The target is an archaeal type II toxin-antitoxin system mRNA interferase toxin of the RelE/StbE family.

Target sequence: MSYTARLSKSFIKSVKVFPKDVKERIAESVKEILSNPYSGVQLVGGLKGFWKKRIGKYRIVYEIDEDNKLVLFLDVGLRSKIYSRMKR

Starting minibinder: MSEEELQELIASMSPAMAALAVYHLASIDMLPIDKQIEFYRQILEAESFEEVKAVVRRWGYNADRLLKDVTDLEELKSFARFRYESSKEKARQ

Computed backbone of the complex, before any changes:
Amino acid sequence: MSYTARLSKSFIKSVKVFPKDVKERIAESVKEILSNPYSGVQLVGGLKGFWKKRIGKYRIVYEIDEDNKLVLFLDVGLRSKIYSRMKR
Amino acid sequence: MSEEELQELIASMSPAMAALAVYHLASIDMLPIDKQIEFYRQILEAESFEEVKAVVRRWGYNADRLLKDVTDLEELKSFARFRYESSKEKARQ
Repeated sequence: MSYTARLSKSFIKSVKVFPKDVKERIAESVKEILSNPYSGVQLVGGLKGFWKKRIGKYRIVYEIDEDNKLVLFLDVGLRSKIYSRMKR
Repeated sequence: MSEEELQELIASMSPAMAALAVYHLASIDMLPIDKQIEFYRQILEAESFEEVKAVVRRWGYNADRLLKDVTDLEELKSFARFRYESSKEKARQ
């Protein structure tokens, strides 16, 4: 059984500010993550337990609920800013 | 229509449909409410994927890219119906 999604309000809010073509790339990356969420990179330190996947200069941050086969999409944004947003 | 009902619907969808939902929630939701209602009404009136693609193209979106790997018309229409009813409820408030 494949993974299913939960799309947090913060994730959708972040997607809304992107140009049309970037929104399309983010949507495609969501599909790729749901197909194999462990293909991403697990974060460390104060963000341990979260995962990321690269989309050019952007990162999608998510959690994996293995027991429910669910991926919680938390945020998306520039590499330089997304980790500080997550920590707050 | 509640946020939790939306999340339950999304959690029941295929990866391809969940990806389409991201795009719609981040794009169509930004339209004026009367335009959102009209968009979803036209999707619900479609009787085939070719008709859905025609609607999507008419509204200025890349149907071939967005609907790639979306193969279950009933799944797509379940999402559209949820959004249609939610938009109509919001318009009455």

All structures and binding outcomes here are computer predictions, not measurements.

## Mutant 1: S27T

If we introduce S27T into the binder, what we see is tighter predicted binding. S27, on the binder's second helix, only grazes the target's K23, whereas threonine rests against it. Threonine keeps the hydroxyl and adds a methyl group, which probably suits the long hydrocarbon stem of lysine. This mutant becomes the working design.

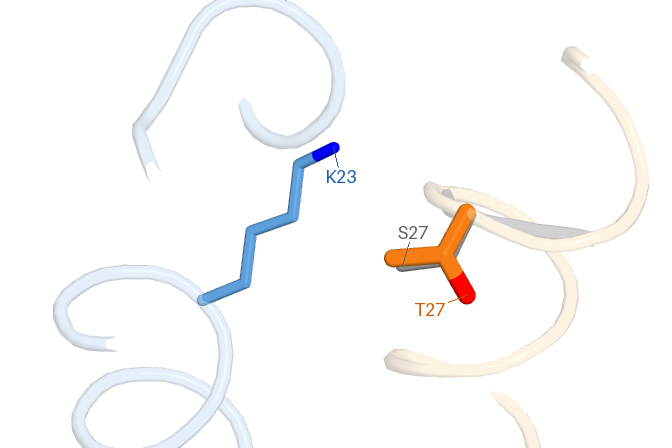
S27T beside the target's K23, with the old side chain in gray, the new one in orange and the target in blue. The close-ups each come from a single predicted structure, whose polar contacts are dashed; the text follows the consensus of the predictions, so the two can differ.

## Mutant 2: E3D

What E3D does to predicted binding is leave it essentially as is. E3, in the binder's first helix, lies against the target's K9. Aspartate has the same charge but is one carbon shorter and hardly reaches the lysine, so close contact here seems to add little. We keep E3.

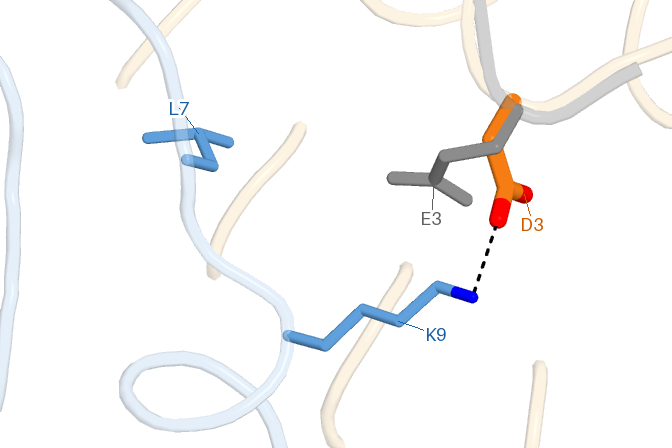
E3D with the target's L7 and K9.

## Mutant 3: A11S+V22I

Predicted binding to the target deteriorates after A11S+V22I. At the binder's position 11, serine preserves alanine's backbone hydrogen bond to the target's T4. V22, on the second helix, sits in a hydrophobic patch formed by the target's L7, F11, V15 and V30. Isoleucine keeps most of these neighbors but loses V15, and the binder's A19 comes away from the target's K31.

The larger branched side chain may shift how the helix sits, though the serine could also be responsible. Neither mutation is kept.

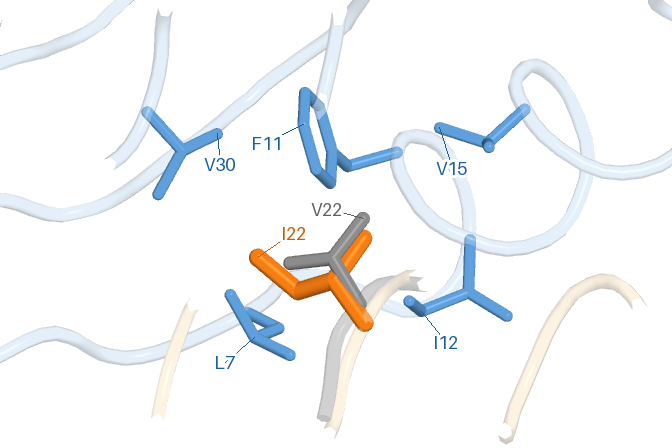
V22I among the target's L7, F11, I12, V15 and V30.

## Mutant 4: A19I+R65N

The modeling suggests that A19I+R65N greatly loosens binding relative to the working design. The binder's A19 normally lies against the target's A27 and K31, while R65, on the fifth helix, forms salt bridges with the target's E24 and E28.

The mutant has no reliable predicted placement on the target, so there are no new contacts to inspect. Isoleucine may be too bulky for alanine's spot, and asparagine gives up the positive charge, but this pair cannot separate the two effects. We discard both.

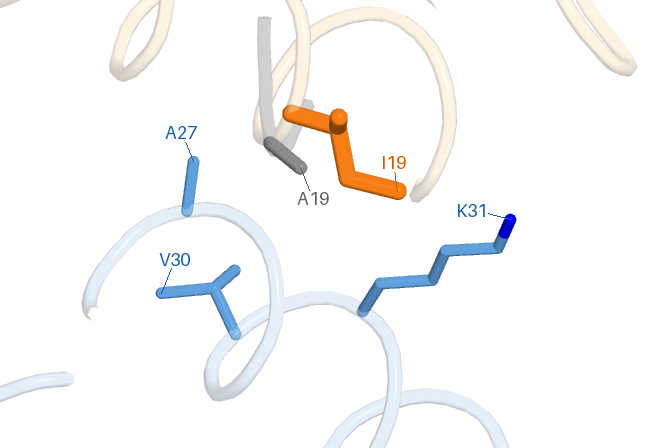
A19I with the target's A27, V30 and K31.

## Mutant 5: M17A+H24L

For M17A+H24L, predicted binding to the target is higher. Both positions are on the binder's second helix, and neither makes a lasting contact with the target before or after the change. The only difference at the interface is that the binder's V22 loses touch with the target's V15, so the contacts do not explain the gain.

Alanine and leucine both favor helices and may help the binder hold its shape, though we cannot say which mutation matters. Both join S27T in the working design.

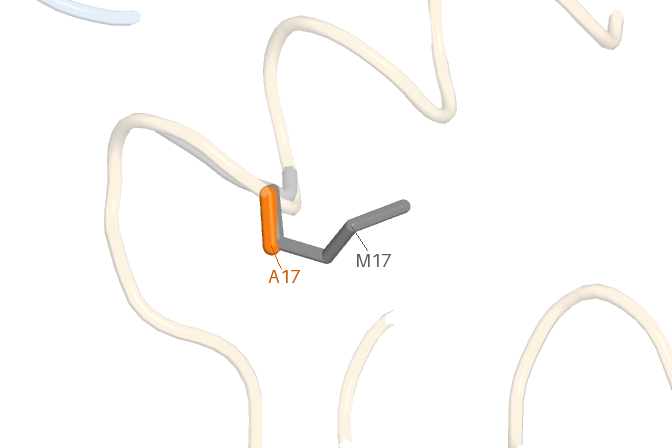
M17A, with no target residue near enough to be drawn.

## Mutant 6: E3Y+Y23F

The E3Y+Y23F mutant is predicted to bind the target about as well as the working design. Tyrosine at binder position 3 still lies against the target's K9 and adds hydrogen bonding to the backbone of L7 and S8. On the second helix, phenylalanine keeps Y23's contacts with the target's K23 and E24 and also reaches K20.

The ring at position 23 appears able to do its job without a hydroxyl. The extra contacts bring no net benefit, however, and the working design stays as it is.

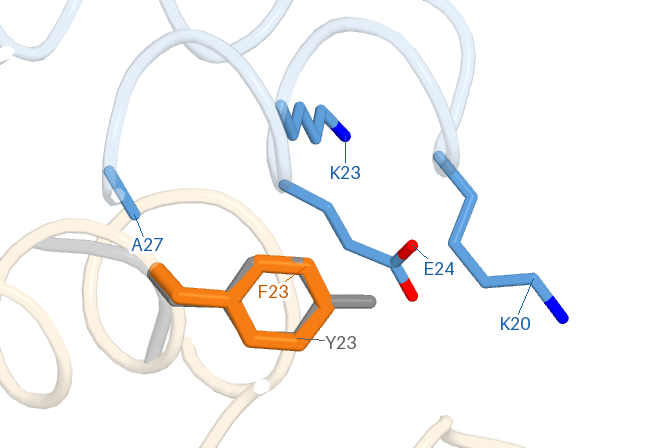
Y23F with the target's K20, K23, E24 and A27.

## Mutant 7: E4D

If we introduce E4D, predicted binding holds steady. In the starting design, E4 on the binder's first helix forms a salt bridge with the target's R6, but in the working design it has no consistent partner. Aspartate finds none either, so shortening this side chain seems to have little to disturb. E4 stays.

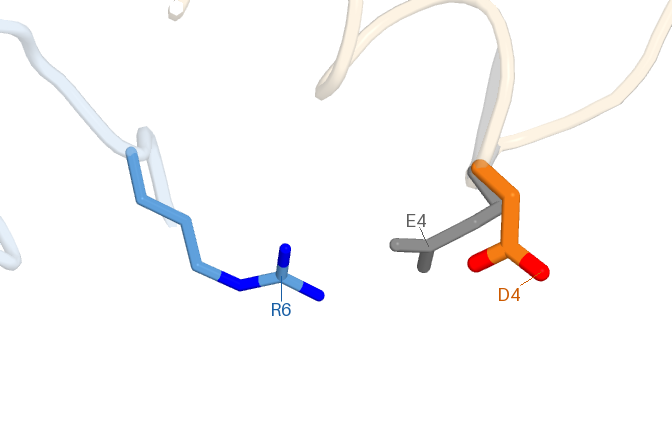
E4D and the target's R6.

## Mutant 8: A19P

What A19P does to predicted binding is weaken it sharply. Alanine's fit against the target's A27 and K31 gives way to a complex that cannot be modeled with confidence. Proline lacks the backbone NH that a helix uses for hydrogen bonding, and its ring takes up more room than a methyl group. Either could upset the close approach of the binder's second helix. We keep A19.

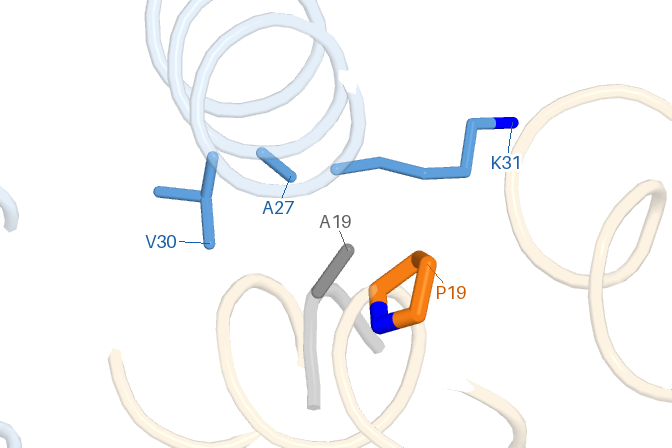
A19P laid onto the earlier design's pose, with the target's A27, V30 and K31.

## Mutant 9: L25N+Y61F

Predicted binding deteriorates severely after L25N+Y61F. L25, on the binder's second helix, makes a hydrophobic contact with the target's I12, while the short, polar asparagine only brushes I12 and K16. In a binder loop, phenylalanine lies against the target's K20 just as Y61 does.

Elsewhere, the binder's V22 regains the target's V15, but binder residues E3, T27 and R65 lose their packing against K9, K23 and E24, respectively. Asparagine, a poor helix former, is the likelier cause, although Y61F is not tested alone. Both mutations are dropped.

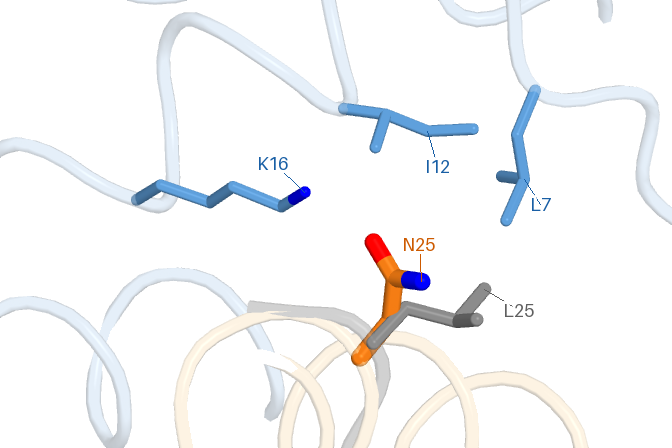
L25N with the target's L7, I12 and K16.

## Mutant 10: V22L+K68E

The modeled complex suggests that V22L+K68E leaves binding about where it is. Leucine at binder position 22 keeps the target's L7, F11 and V30 and also reaches A27, while the binder's P15 loses the target's K31. Position 68, on the fifth helix, has no stable contact with either charge.

The hydrophobic patch can evidently take a somewhat larger side chain, so size alone is unlikely to explain the result for A11S+V22I. We carry neither mutation forward.

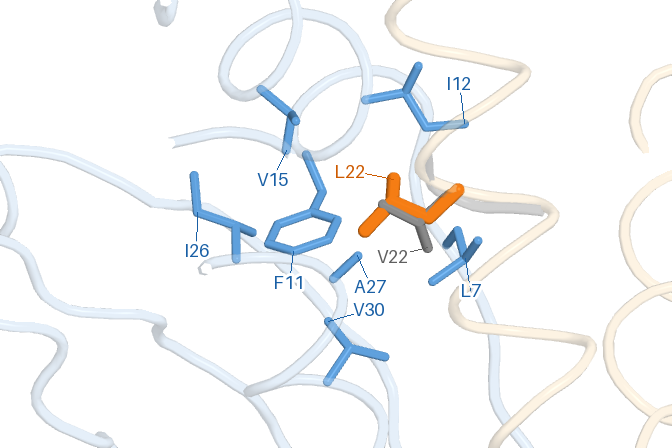
V22L among the target's L7, F11, I12, V15, I26, A27 and V30.

## Mutant 11: P15A

For P15A, predicted binding is steady. P15 lies early in the binder's second helix, against the target's S2, K31 and L34. Alanine keeps K31 and L34 but loses S2, and the binder's V22 picks up the target's V15. A small nonpolar side chain seems to be enough here, with no special need for the ring. The working design retains P15.

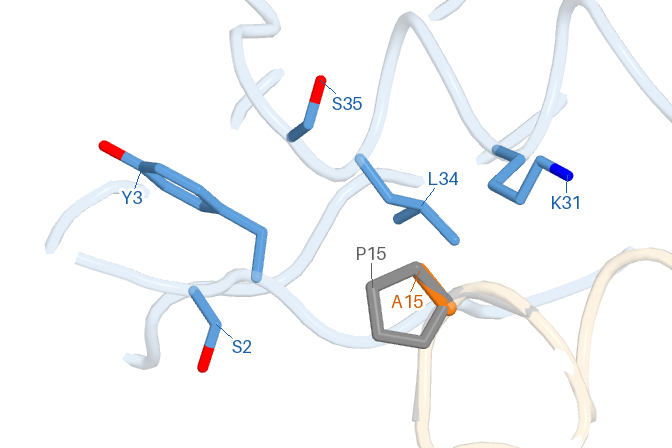
P15A with the target's S2, Y3, K31, L34 and S35.

## Mutant 12: A11E+L25I

The A11E+L25I mutant is expected to bind about as well as the working design. Glutamate at binder position 11 trades the backbone hydrogen bond to the target's T4 for a salt bridge with R6 and contact with L70. Isoleucine at position 25 meets the target's I12, as leucine does.

The binder's D29 also settles against the target's K16, while binder residues P15, V22 and T27 part from K31, V30 and K23, respectively. Gains and losses may simply cancel, and neither mutation is adopted.

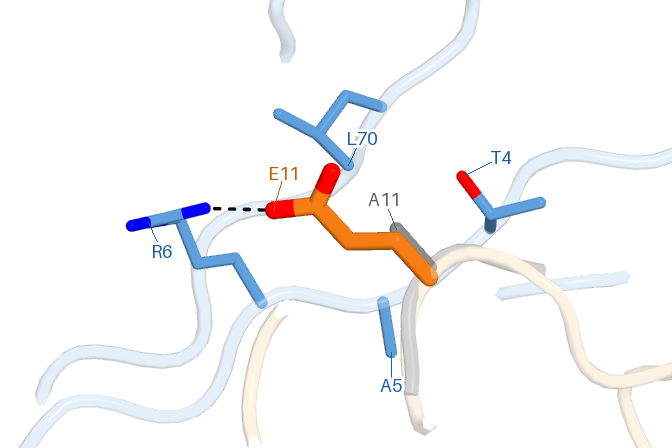
A11E with the target's T4, A5, R6 and L70.

## Mutant 13: A19K

If we introduce A19K, what we see is far looser predicted binding, and no dependable bound structure emerges. Lysine puts a long, positive side chain where the binder's alanine meets the target's A27 and K31, the latter itself positive.

Isoleucine (alongside R65N), proline and lysine differ widely in chemistry, yet all are larger than alanine and all accompany a steep drop. Lack of room is the simplest shared explanation. A19 remains.

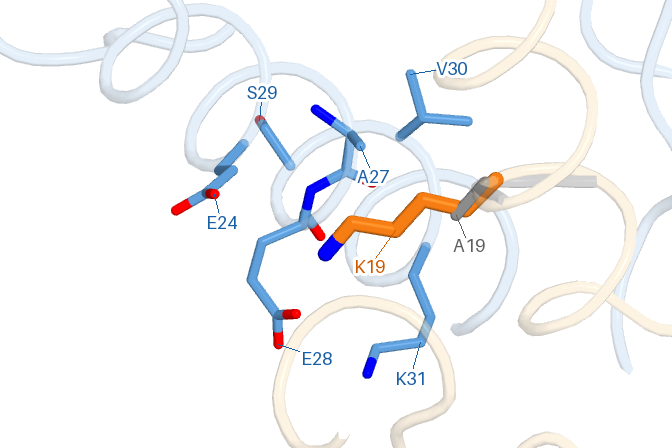
A19K laid onto the earlier design's pose, with the target's E24, A27, E28, S29, V30 and K31.

## Mutant 14: L25Q+L66V

What L25Q+L66V does to predicted binding is leave it much the same. Glutamine at binder position 25 still lies against the target's I12, and valine on the fifth helix skims the target's E24 as lightly as L66 does. The binder's V22 gains the target's V15, its P15 and T27 lose S2 and K23, and its K68 comes near the like-charged K31.

Glutamine is polar like asparagine, but longer and more comfortable in a helix. This suggests that reach or helix preference matters more at position 25 than strict hydrophobicity. The working design is unchanged.

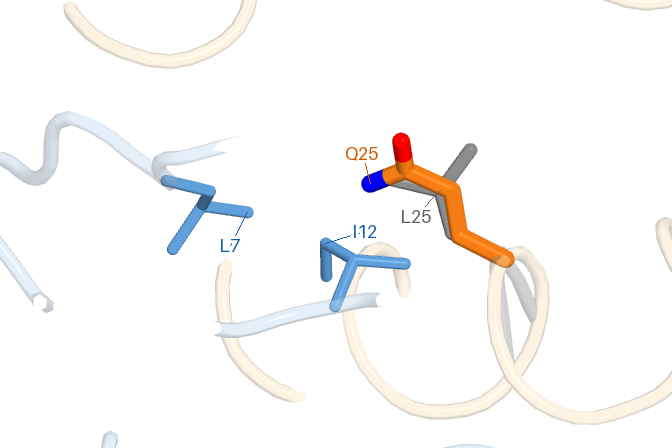
L25Q with the target's L7 and I12.

## Mutant 15: I10V

Predicted binding remains comparable after I10V. I10, on the binder's first helix, rests on A5 and L7 in a strand of the target. Valine is one carbon smaller but touches the same residues, which probably explains why it serves equally well. We keep I10.

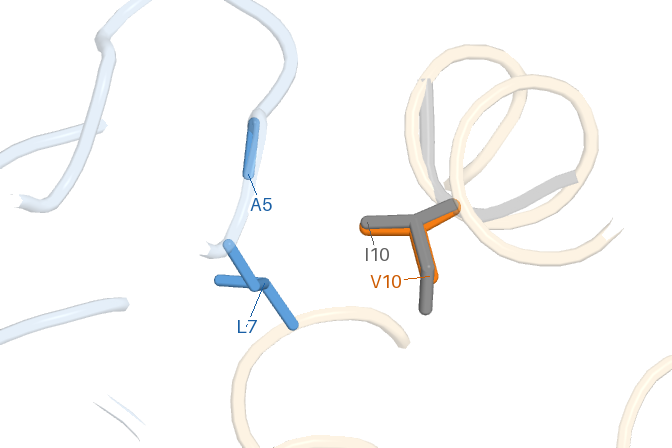
I10V with the target's A5 and L7.

## Mutant 16: R65E

The modeled complex suggests that R65E does not appreciably change binding. The binder loses its salt bridge and packing with the target's E24, and the new glutamate sits near the negative E28. The binder's D69 now leans on the target's K31, with the binder's K68 close to that same positive charge.

Even a charge reversal is tolerated, so the salt bridge appears dispensable. That makes A19I the more likely source of the drop with A19I+R65N. R65 stays.

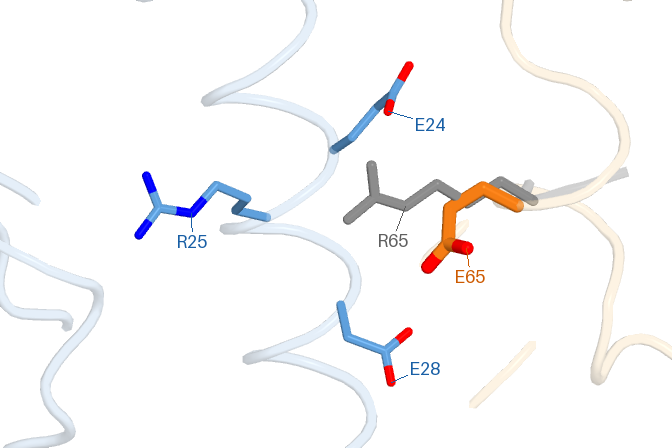
R65E with the target's E24, R25 and E28.

## What the target wants

The best design overall is S27T+M17A+H24L, which is predicted to bind far better than the starting design, with a confidently modeled interface.

Final sequence: MSEEELQELIASMSPAAAALAVYLLATIDMLPIDKQIEFYRQILEAESFEEVKAVVRRWGYNADRLLKDVTDLEELKSFARFRYESSKEKARQ

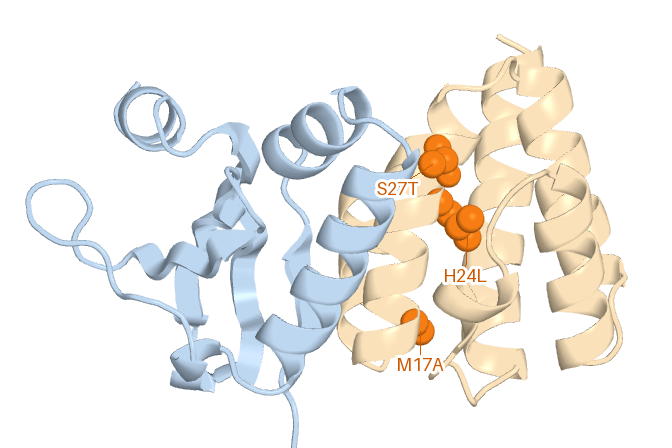
The final complex, with the target in pale blue, the binder in pale orange and the side chains that differ from the start as orange spheres.

The predictions favor an interface built around the binder's second helix. They favor alanine at position 19, facing the target's A27 and K31, and a hydrophobic valine or leucine at 22, against L7, F11 and V30. Position 25 appears to need a side chain that reaches the target's I12, as leucine, isoleucine and glutamine do. An aromatic ring suits position 23, and threonine is preferred to serine at 27, both beside the target's K23. Alanine at 17 and leucine at 24 are favored as a pair, despite making no steady target contact.

Around this core, the predictions accept isoleucine or valine at binder position 10, against the target's A5 and L7, and proline or alanine at 15, against K31 and L34. The charged positions 3, 4, 65 and 68 tolerate the changes tried, apart from the unresolved R65N, but offer no gain. What the predictions disfavor most consistently is a larger residue at position 19. L25N+Y61F and, less severely, A11S+V22I are also combinations to avoid.